Designing an antibody Fv against archaeal ATP synthase subunit alpha

This site on archaeal ATP synthase subunit alpha posed a mixed chemical problem. Tyrosines, prolines and aliphatic side chains lay among acidic groups, glutamines and exposed backbone, so a binder had to cover nonpolar surface without stranding polar atoms.

Target sequence: MSAEIFKVAGPVVVATGMDAQMYDVVYVGKEELMGEVIQIEGEKSYIQVYEDTTGVKPGEPVKKHRTTTIRRTRSGPTRLDL

Starting Fv: VH: QVQLQESGPGLVKPSETLSLTCTVSGFSVSRYLSHWVRQAPGKGLEWLGVIIPGVGAKYNTPFTSRLTISVDTSKNQFSLKLSSVTAADTAVYYCARSLRGAFDHWGQGTLVTVSS VL: EIVLTQSPDFQSVTPKEKVTITCRASQSVNNNLHWYQQKPDQSPKLLIKHASELQSGIPSRFSGSGSGTDFTLTINSLEAEDAATYYCQQMNQRPVTFGQGTKLEIK

The two are predicted to dock like this:
């Protein structure tokens, strides 16, 4: 079972198939946009995405952040901010 | 540089509506969770609610009938309206941003007094 | 809702001493417990996030520990500027709640 986007609601993305915990850092879609889990309801995880979600579609992958140190320079938070 | 700034009238009459605006810079209100928190004089912190972009507002239980939190993404602002105020609503009102459940940036706070 | 109970409510302390403040949650908040410092007429300031992670710009004399329901904020060598009120906070479950506060004064 792989984690994928179920629905895009503006800056919030709903994912299914993700064994997530509250506030897990995740990467959304083909472009791996950074976000965090802000709500879990049953099998659905609600992800606040820090980057522009334009072009992100249902069925694209979602991946949990690995516990290695990563510094990002996009307009969202960096590893040091998390 | 992340900044939040509260604005609005500092004096509100009982039974009227308290209205505040938080102006935000350094991040987009459409990409982060933005909250209102208040503190009555000499008392602790009380969470009022959050605006979740694309989803809507969630309110602390005692305020569900009186509180509206809204967002204006074109101005990078979010707002609070609290209806039917009493002296018990006198407090310093803060806007704040959360990241992974922690409030990492706060506005300066604005005192709102409910008095005749 | 999750109630956070801090101890003590008030403590008068001598500079250079170690200070310990506790926060007990009415049910597990995992590591989603955060600590703030508030000085008179100022906004709260985030000190410790996720139980033990020191916020950027905060002196290393501050530390946090705990998980689940029992949490501790420690100031290893108290300085005069540490006189303030300290709050714990959780957002593991809405509504967001704060502890009642612990006021520290310098003797």
């Amino acid at each position: 079972m792989s984690a994928e986007i179920f629905k895009v609601a503006g800056p919030v993305v709903v994912a299914t198939g993700m064994d997530a915990q509250m506030y897990d850092v995740v990467y959304v879609g083909k472009e791996e946009l950074m976000g965090e889990v802000i709500q879990i309801e049953g099998e659905k995880s609600y992800i606040q995405v820090y980057e522009d979600t334009t072009g992100v579609k249902p069925g694209e992958p979602v991946k949990k952040h690995r516990t290695t140190t990563i510094r990002r320079t996009r307009s969202g938070p960096t590893r040091l901010d998390l | 540089q992340v900044q939040l700034q509260e604005s609005g009238p500092g004096l509100v009459k009982p039974s009227e509506t308290l209205s505040l605006t938080c102006t935000v810079s350094g991040f987009s209100v459409s990409r982060y969770l933005s909250h209102w928190v208040r503190q009555a004089p000499g008392k602790g912190l009380e969470w009022l609610g959050v605006i979740i972009p694309g989803v809507g507002a969630k309110y602390n239980t005692p305020f569900t009938s009186r509180l509206t939190i809204s967002v204006d993404t074109s101005k990078n602002q979010f707002s609070l309206k609290l209806s039917s105020v009493t002296a018990a609503d006198t407090a310093v009102y803060y806007c704040a941003r959360s990241l992974r459940g922690a409030f990492d940036h706060w506005g300066q706070g604005t005192l709102v007094t409910v008095s005749s | 809702e999750i109630v956070l109970t801090q101890s003590p409510d008030f403590q008068s302390v001598t500079p250079k001493e170690k200070v310990t403040i506790t926060c007990r949650a009415s049910q597990s908040v995992n590591n989603n417990l955060h600590w703030y410092q508030q000085k008179p007429d100022q906004s709260p300031k985030l000190l410790i996030k996720h139980a033990s992670e020191l916020q950027s710009g905060i002196p290393s004399r501050f530390s946090g520990s705990g998980s689940g329901t029992d949490f501790t904020l420690t100031i290893n060598s108290l300085e005069a500027e540490d006189a303030a009120t300290y709050y714990c906070q959780q957002m593991n479950q809405r509504p967001v709640t704060f502890g009642q506060g612990t006021k520290l004064e310098i003797k």

All structures were computed, not measured, so every binding outcome below is a prediction. Binder residues carry VH or VL, and unprefixed residues are the target's; numbering is sequential along each chain. Each mutant was made from, and compared with, the current lead, initially the starting Fv.

1. Change: VH S30R with VH R31Y. Predicted hold on the target: much tighter. VH R30 rested against P11, which serine had only grazed. VH Y31 gave up arginine's hydrogen bond to the Y50 backbone but kept its other contacts and reached P11. Elsewhere, VH I52 met I38 and VL K49 bonded to the L80 backbone, while VH P53 left Q48. Better burial of P11 may have helped. Both substitutions were carried forward.

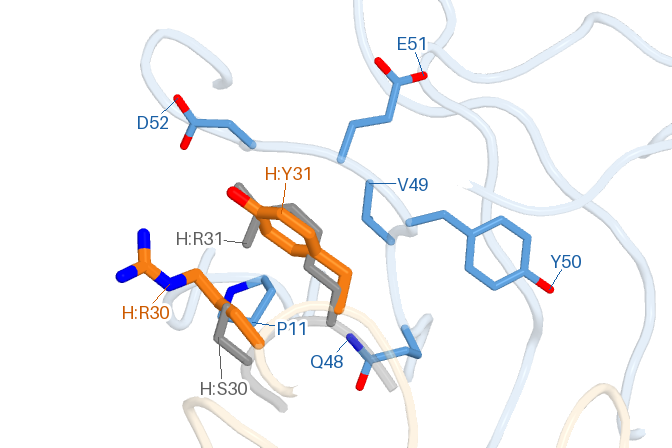
VH S30R and VH R31Y near P11, Q48 and Y50, with old side chains gray, new ones orange and target residues blue. The close-ups each come from a single predicted structure, whose polar contacts are dashed; some don't hold up in repeat predictions, and the text doesn't count them.

2. VL M91G with VL N92L probably left the Fv binding far less tightly. VL M91 had lain against Y23 and hydrogen-bonded to it through its backbone, while VL N92 had skimmed M22. The mutant could not be placed reliably, leaving the cause unclear.

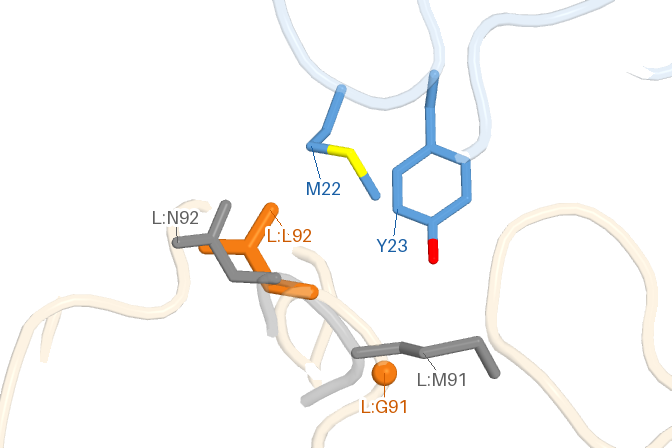
VL M91G and VL N92L beside M22 and Y23.

3. According to the prediction, the mutant with VH Y31R and VL N32Y bound much worse than the current lead. No dependable complex emerged. Removing the ring spanning P11 and Y50 to D52 may have hurt, as may crowding Y23, where VL N32 had rested.

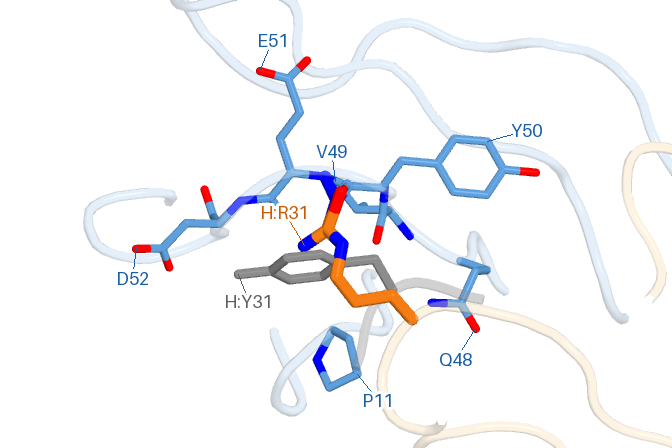
VH Y31R beside P11, Y50, E51 and D52.

4. With VH R30W and VH L33R, predicted binding suffered badly. The original residues had covered P11, I38 and Q48. The new arrangement was uncertain, but a charge plausibly suited nonpolar I38 less than VH L33 had.

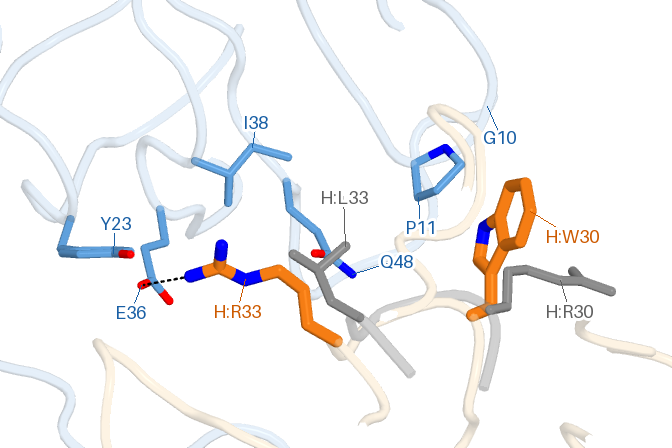
VH R30W and VH L33R near P11, I38 and Q48.

5. Change: VH I52L with VL R94S. Modelled grip: much looser. Leucine, branching differently from isoleucine, only brushed I38, and serine lost arginine's hydrogen bond to Q39. Either loss on this strand could have been responsible.

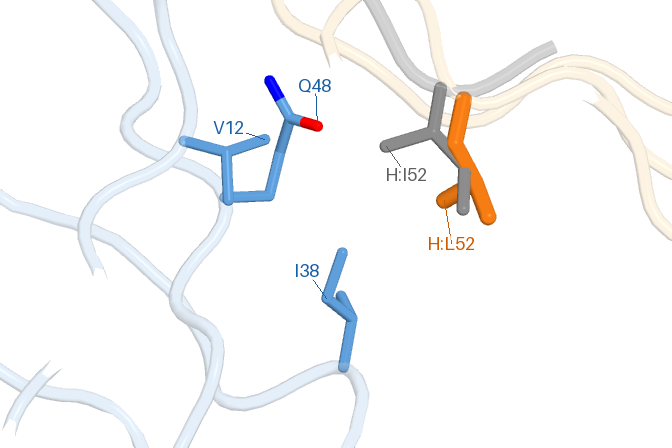
VH I52L beside V12, I38 and Q48.

6. VL N32L with VL M91G was predicted to leave binding about as tight, and was not kept. Leucine took over asparagine's contact with Y23. Glycine lost methionine's packing there but preserved the backbone hydrogen bond, suggesting that this side chain was dispensable and casting suspicion on VL N92L in mutant 2.

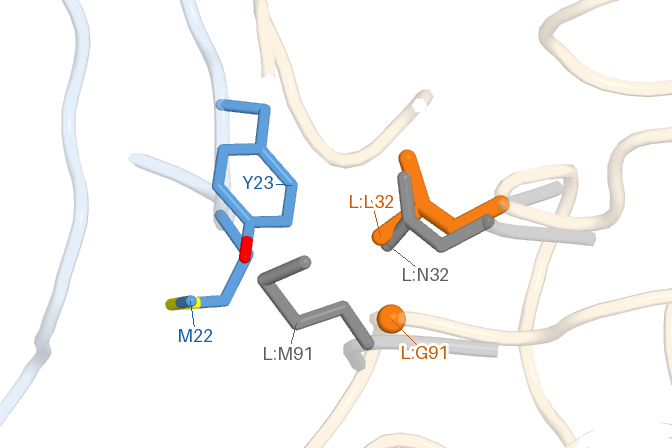
VL N32L and VL M91G beside M22 and Y23.

7. The mutant with VH G54L and VL N32V was computed to bind far worse than the current lead. VH G54 had sat at the edge of A9 and P11, and VL N32 against Y23. Leucine may not have fitted glycine's space or backbone shape, though no trustworthy structure showed this.

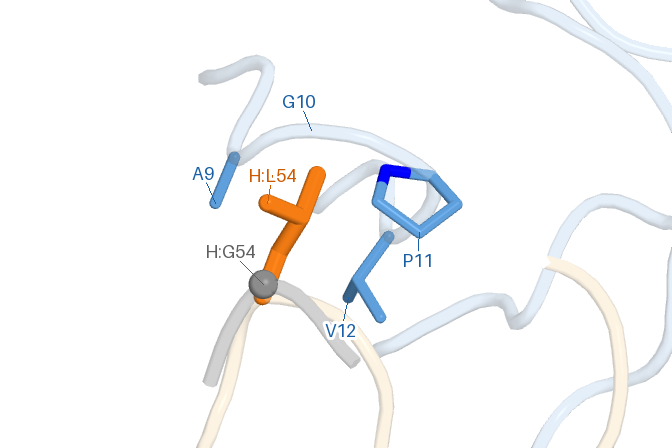
VH G54L, overlaid on the current lead's pose, near A9 to V12.

8. As for VH Y31F with VH L99E, expected binding fell sharply, and the mutant's placement was unresolved. Phenylalanine removed only a hydroxyl. Glutamate seemed the likelier problem, bringing a negative charge to where VH L99 had nestled among Y50, P77, L82 and acidic D81.

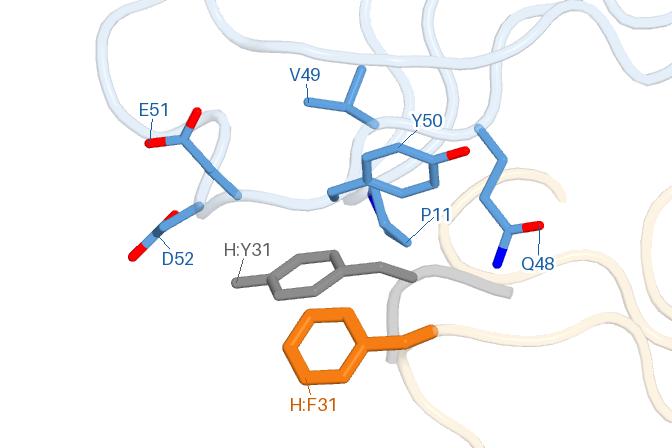
VH Y31F beside P11, Y50, E51 and D52.

9. Change: VH Y32W with VH P53W. Predicted hold: far looser. VH W32 traded Y50 and P77 for D81, while VH W53 touched G10 as well as P11. Hydrogen bonds from VH R100 to the L82 backbone and VL K49 to the L80 backbone disappeared, suggesting that the added bulk disturbed the fit against the target's helix.

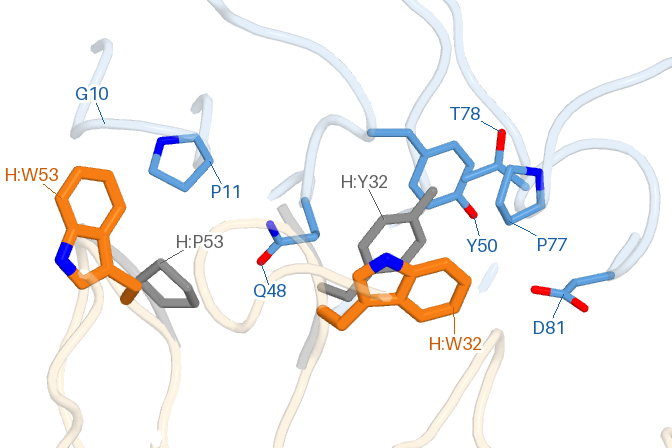
VH Y32W and VH P53W with G10, P11, Y50, P77 and D81.

10. VH P53I with VL M91G was predicted to leave the Fv binding more tightly. Isoleucine stayed on P11, glycine kept only the backbone bond to Y23, and VL R94 gained a hydrogen bond to the I38 backbone. More flexible loops may have settled better, but neither substitution was tested alone. This mutant became the current lead.

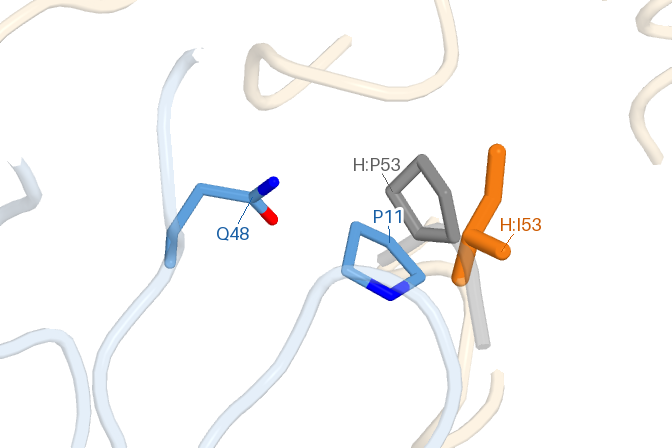
VH P53I beside P11 and Q48.

11. By the prediction, the mutant with VH I53V and VH L99N bound much worse than the current lead. Valine still covered P11, but asparagine abandoned leucine's packing and merely skirted E36 and Y50. VH R100 lost L82, and VL K49 its bond to L80, suggesting that VH L99 had steadied the helix.

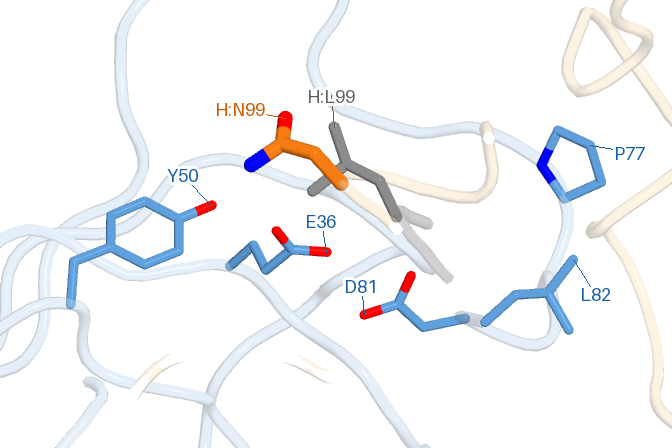
VH L99N among E36, Y50, P77, D81 and L82.

12. With VH Y32N and VL K49N, modelled binding suffered. The shorter side chains lost tyrosine's contacts with Y50 and P77 and the framework lysine's bonds to the L80 and D81 backbone. The damage apparently spread: VH Y31 lost its bond to Q48, VH L99 left D81, and VH R100 no longer bonded to L82.

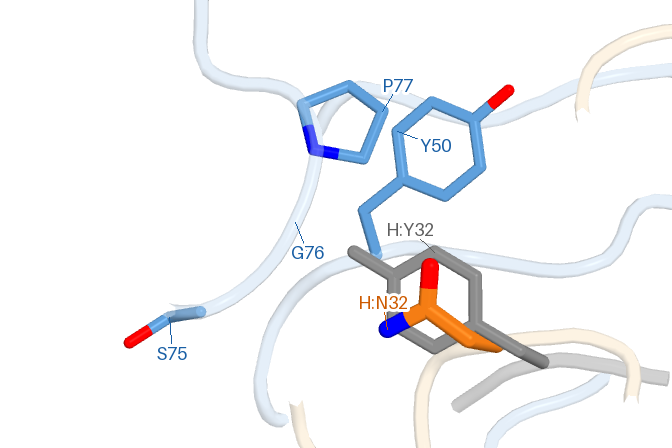
VH Y32N beside Y50, S75, G76 and P77.

13. Change: VH R30S with VH L99E. Expected hold: much looser. Serine retained a backbone bond to Q48, but neither it nor VH Y31 covered P11. Glutamate, like asparagine before it, only grazed E36 and Y50, and VH R100 again lost L82. Polarity at VH 99, not just charge, therefore seemed costly.

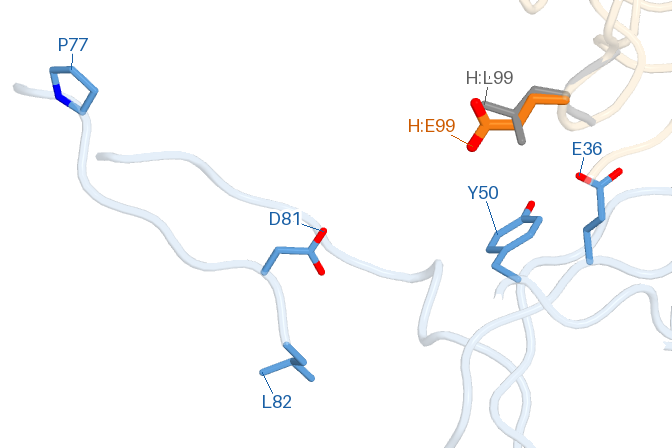
VH L99E among E36, Y50, P77, D81 and L82.

14. VH L33W with VH G101M probably left the Fv binding far less tightly. VH L33 had fitted against I38 and Q48, and VH G101 had lightly touched Y23 and E36. Both replacements were larger, so crowding was plausible, but no reliable pose confirmed it.

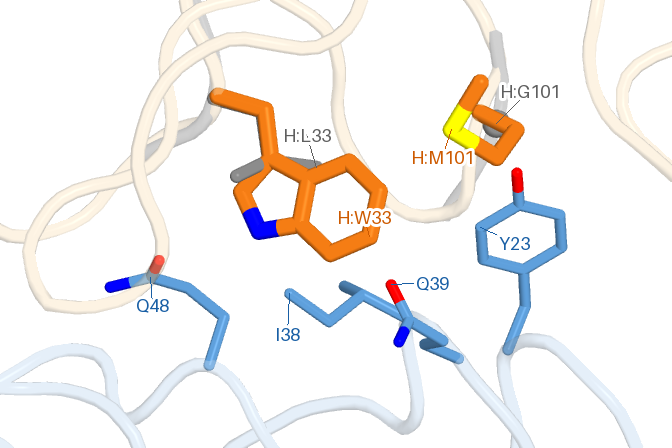
VH L33W and VH G101M, overlaid on the current lead's pose, near Y23, I38 and Q48.

15. The mutant with VH Y31L and VH R100H was predicted to bind far worse than the current lead, with no clear docking position. VH R100 had hydrogen-bonded to the Y23 and L82 backbones while lying along V25 and E36. Histidine presumably lacked that reach and charge, although the ring at VH 31 was lost too.

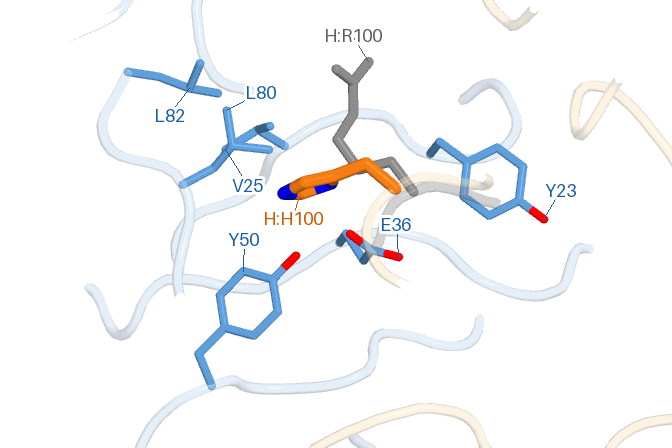
VH R100H among Y23, V25, E36 and L82.

16. For VH Y32L with VH R100W, computed binding dropped steeply, and the new contacts could not be established. Rigid, neutral tryptophan was unlikely to reproduce arginine's hydrogen bonds, and leucine removed the ring beside Y50 and P77.

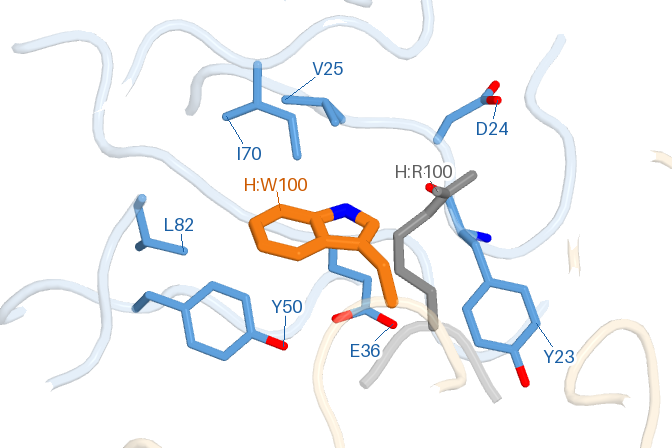
VH R100W among Y23, V25, E36 and L82.

17. Change: VH L33F with VL E53W. Predicted grip: far looser. VL E53 had scarcely reached L82, whereas VH L33 had sat against I38 and Q48. The geometry was uncertain, but another setback with a larger residue at VH 33 hinted at limited room.

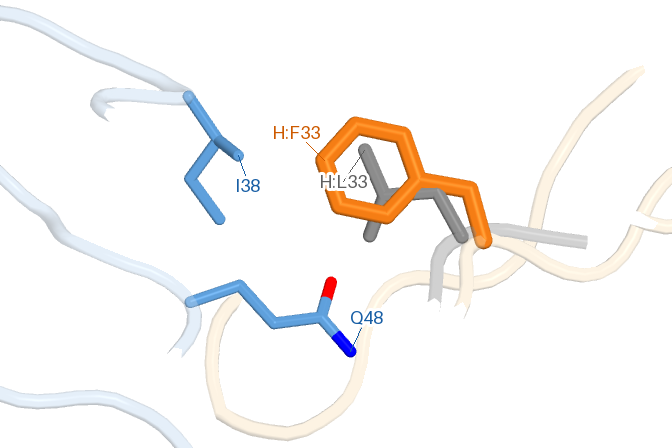
VH L33F beside I38 and Q48.

18. VL G91M with VL R94W was expected to leave binding about as tight, and was not adopted. Methionine regained packing against Y23 as VH R100 and VL N32 lost theirs. Tryptophan kept the bond to the I38 backbone, and VH K58 took over bonding to Q39. These exchanges appeared to cancel.

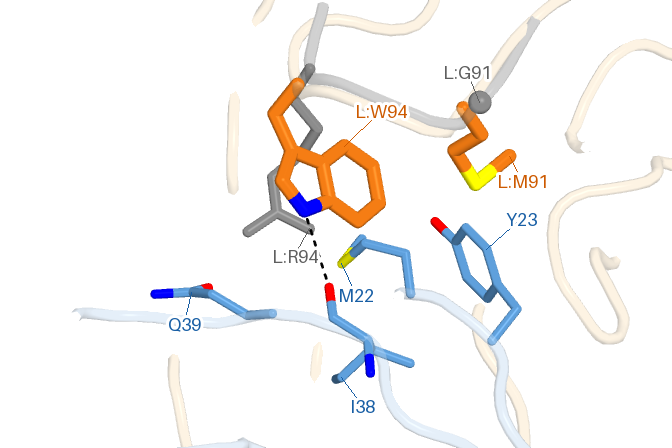
VL G91M and VL R94W near Y23, I38 and Q39.

The best design overall was mutant 10, carrying VH S30R, VH R31Y, VH P53I and VL M91G. It was predicted to bind far better than the starting Fv, with a confidently modelled interface.

Final Fv: VH: QVQLQESGPGLVKPSETLSLTCTVSGFSVRYYLSHWVRQAPGKGLEWLGVIIIGVGAKYNTPFTSRLTISVDTSKNQFSLKLSSVTAADTAVYYCARSLRGAFDHWGQGTLVTVSS VL: EIVLTQSPDFQSVTPKEKVTITCRASQSVNNNLHWYQQKPDQSPKLLIKHASELQSGIPSRFSGSGSGTDFTLTINSLEAEDAATYYCQQGNQRPVTFGQGTKLEIK

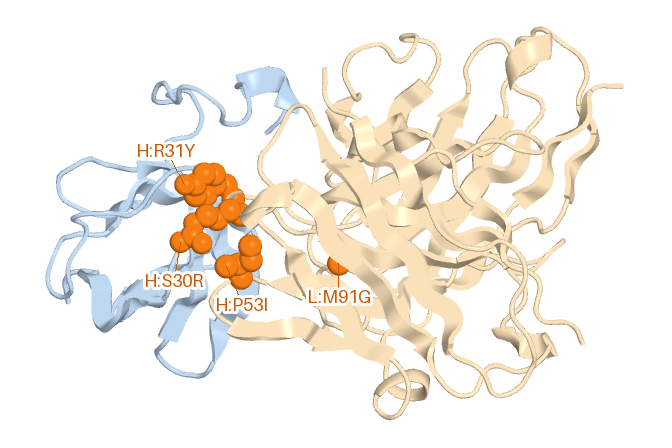
The final complex, with the target pale blue, the binder pale orange and side chains that differ from the start as orange spheres.

The predictions favored covering P11 and Y50 with VH R30, tyrosines at VH 31 and 32, and aliphatic VH I53. They favored medium-sized hydrophobic residues against I38 (VH L33 and VH I52) and between Y50 and the helix (VH L99). Long, basic VH R100 and VL K49 supplied hydrogen bonds to the target's backbone. VL 91 and VL 94 seemed more permissive, provided bonds to Y23, I38 and Q39 survived.

The predictions argued against polar residues at VH 99, replacing VH R100 or VH Y32, and extra bulk at VH 33 or the glycines at VH 54 and 101. Because every substitution came in a pair, these preferences for single positions remained inferences.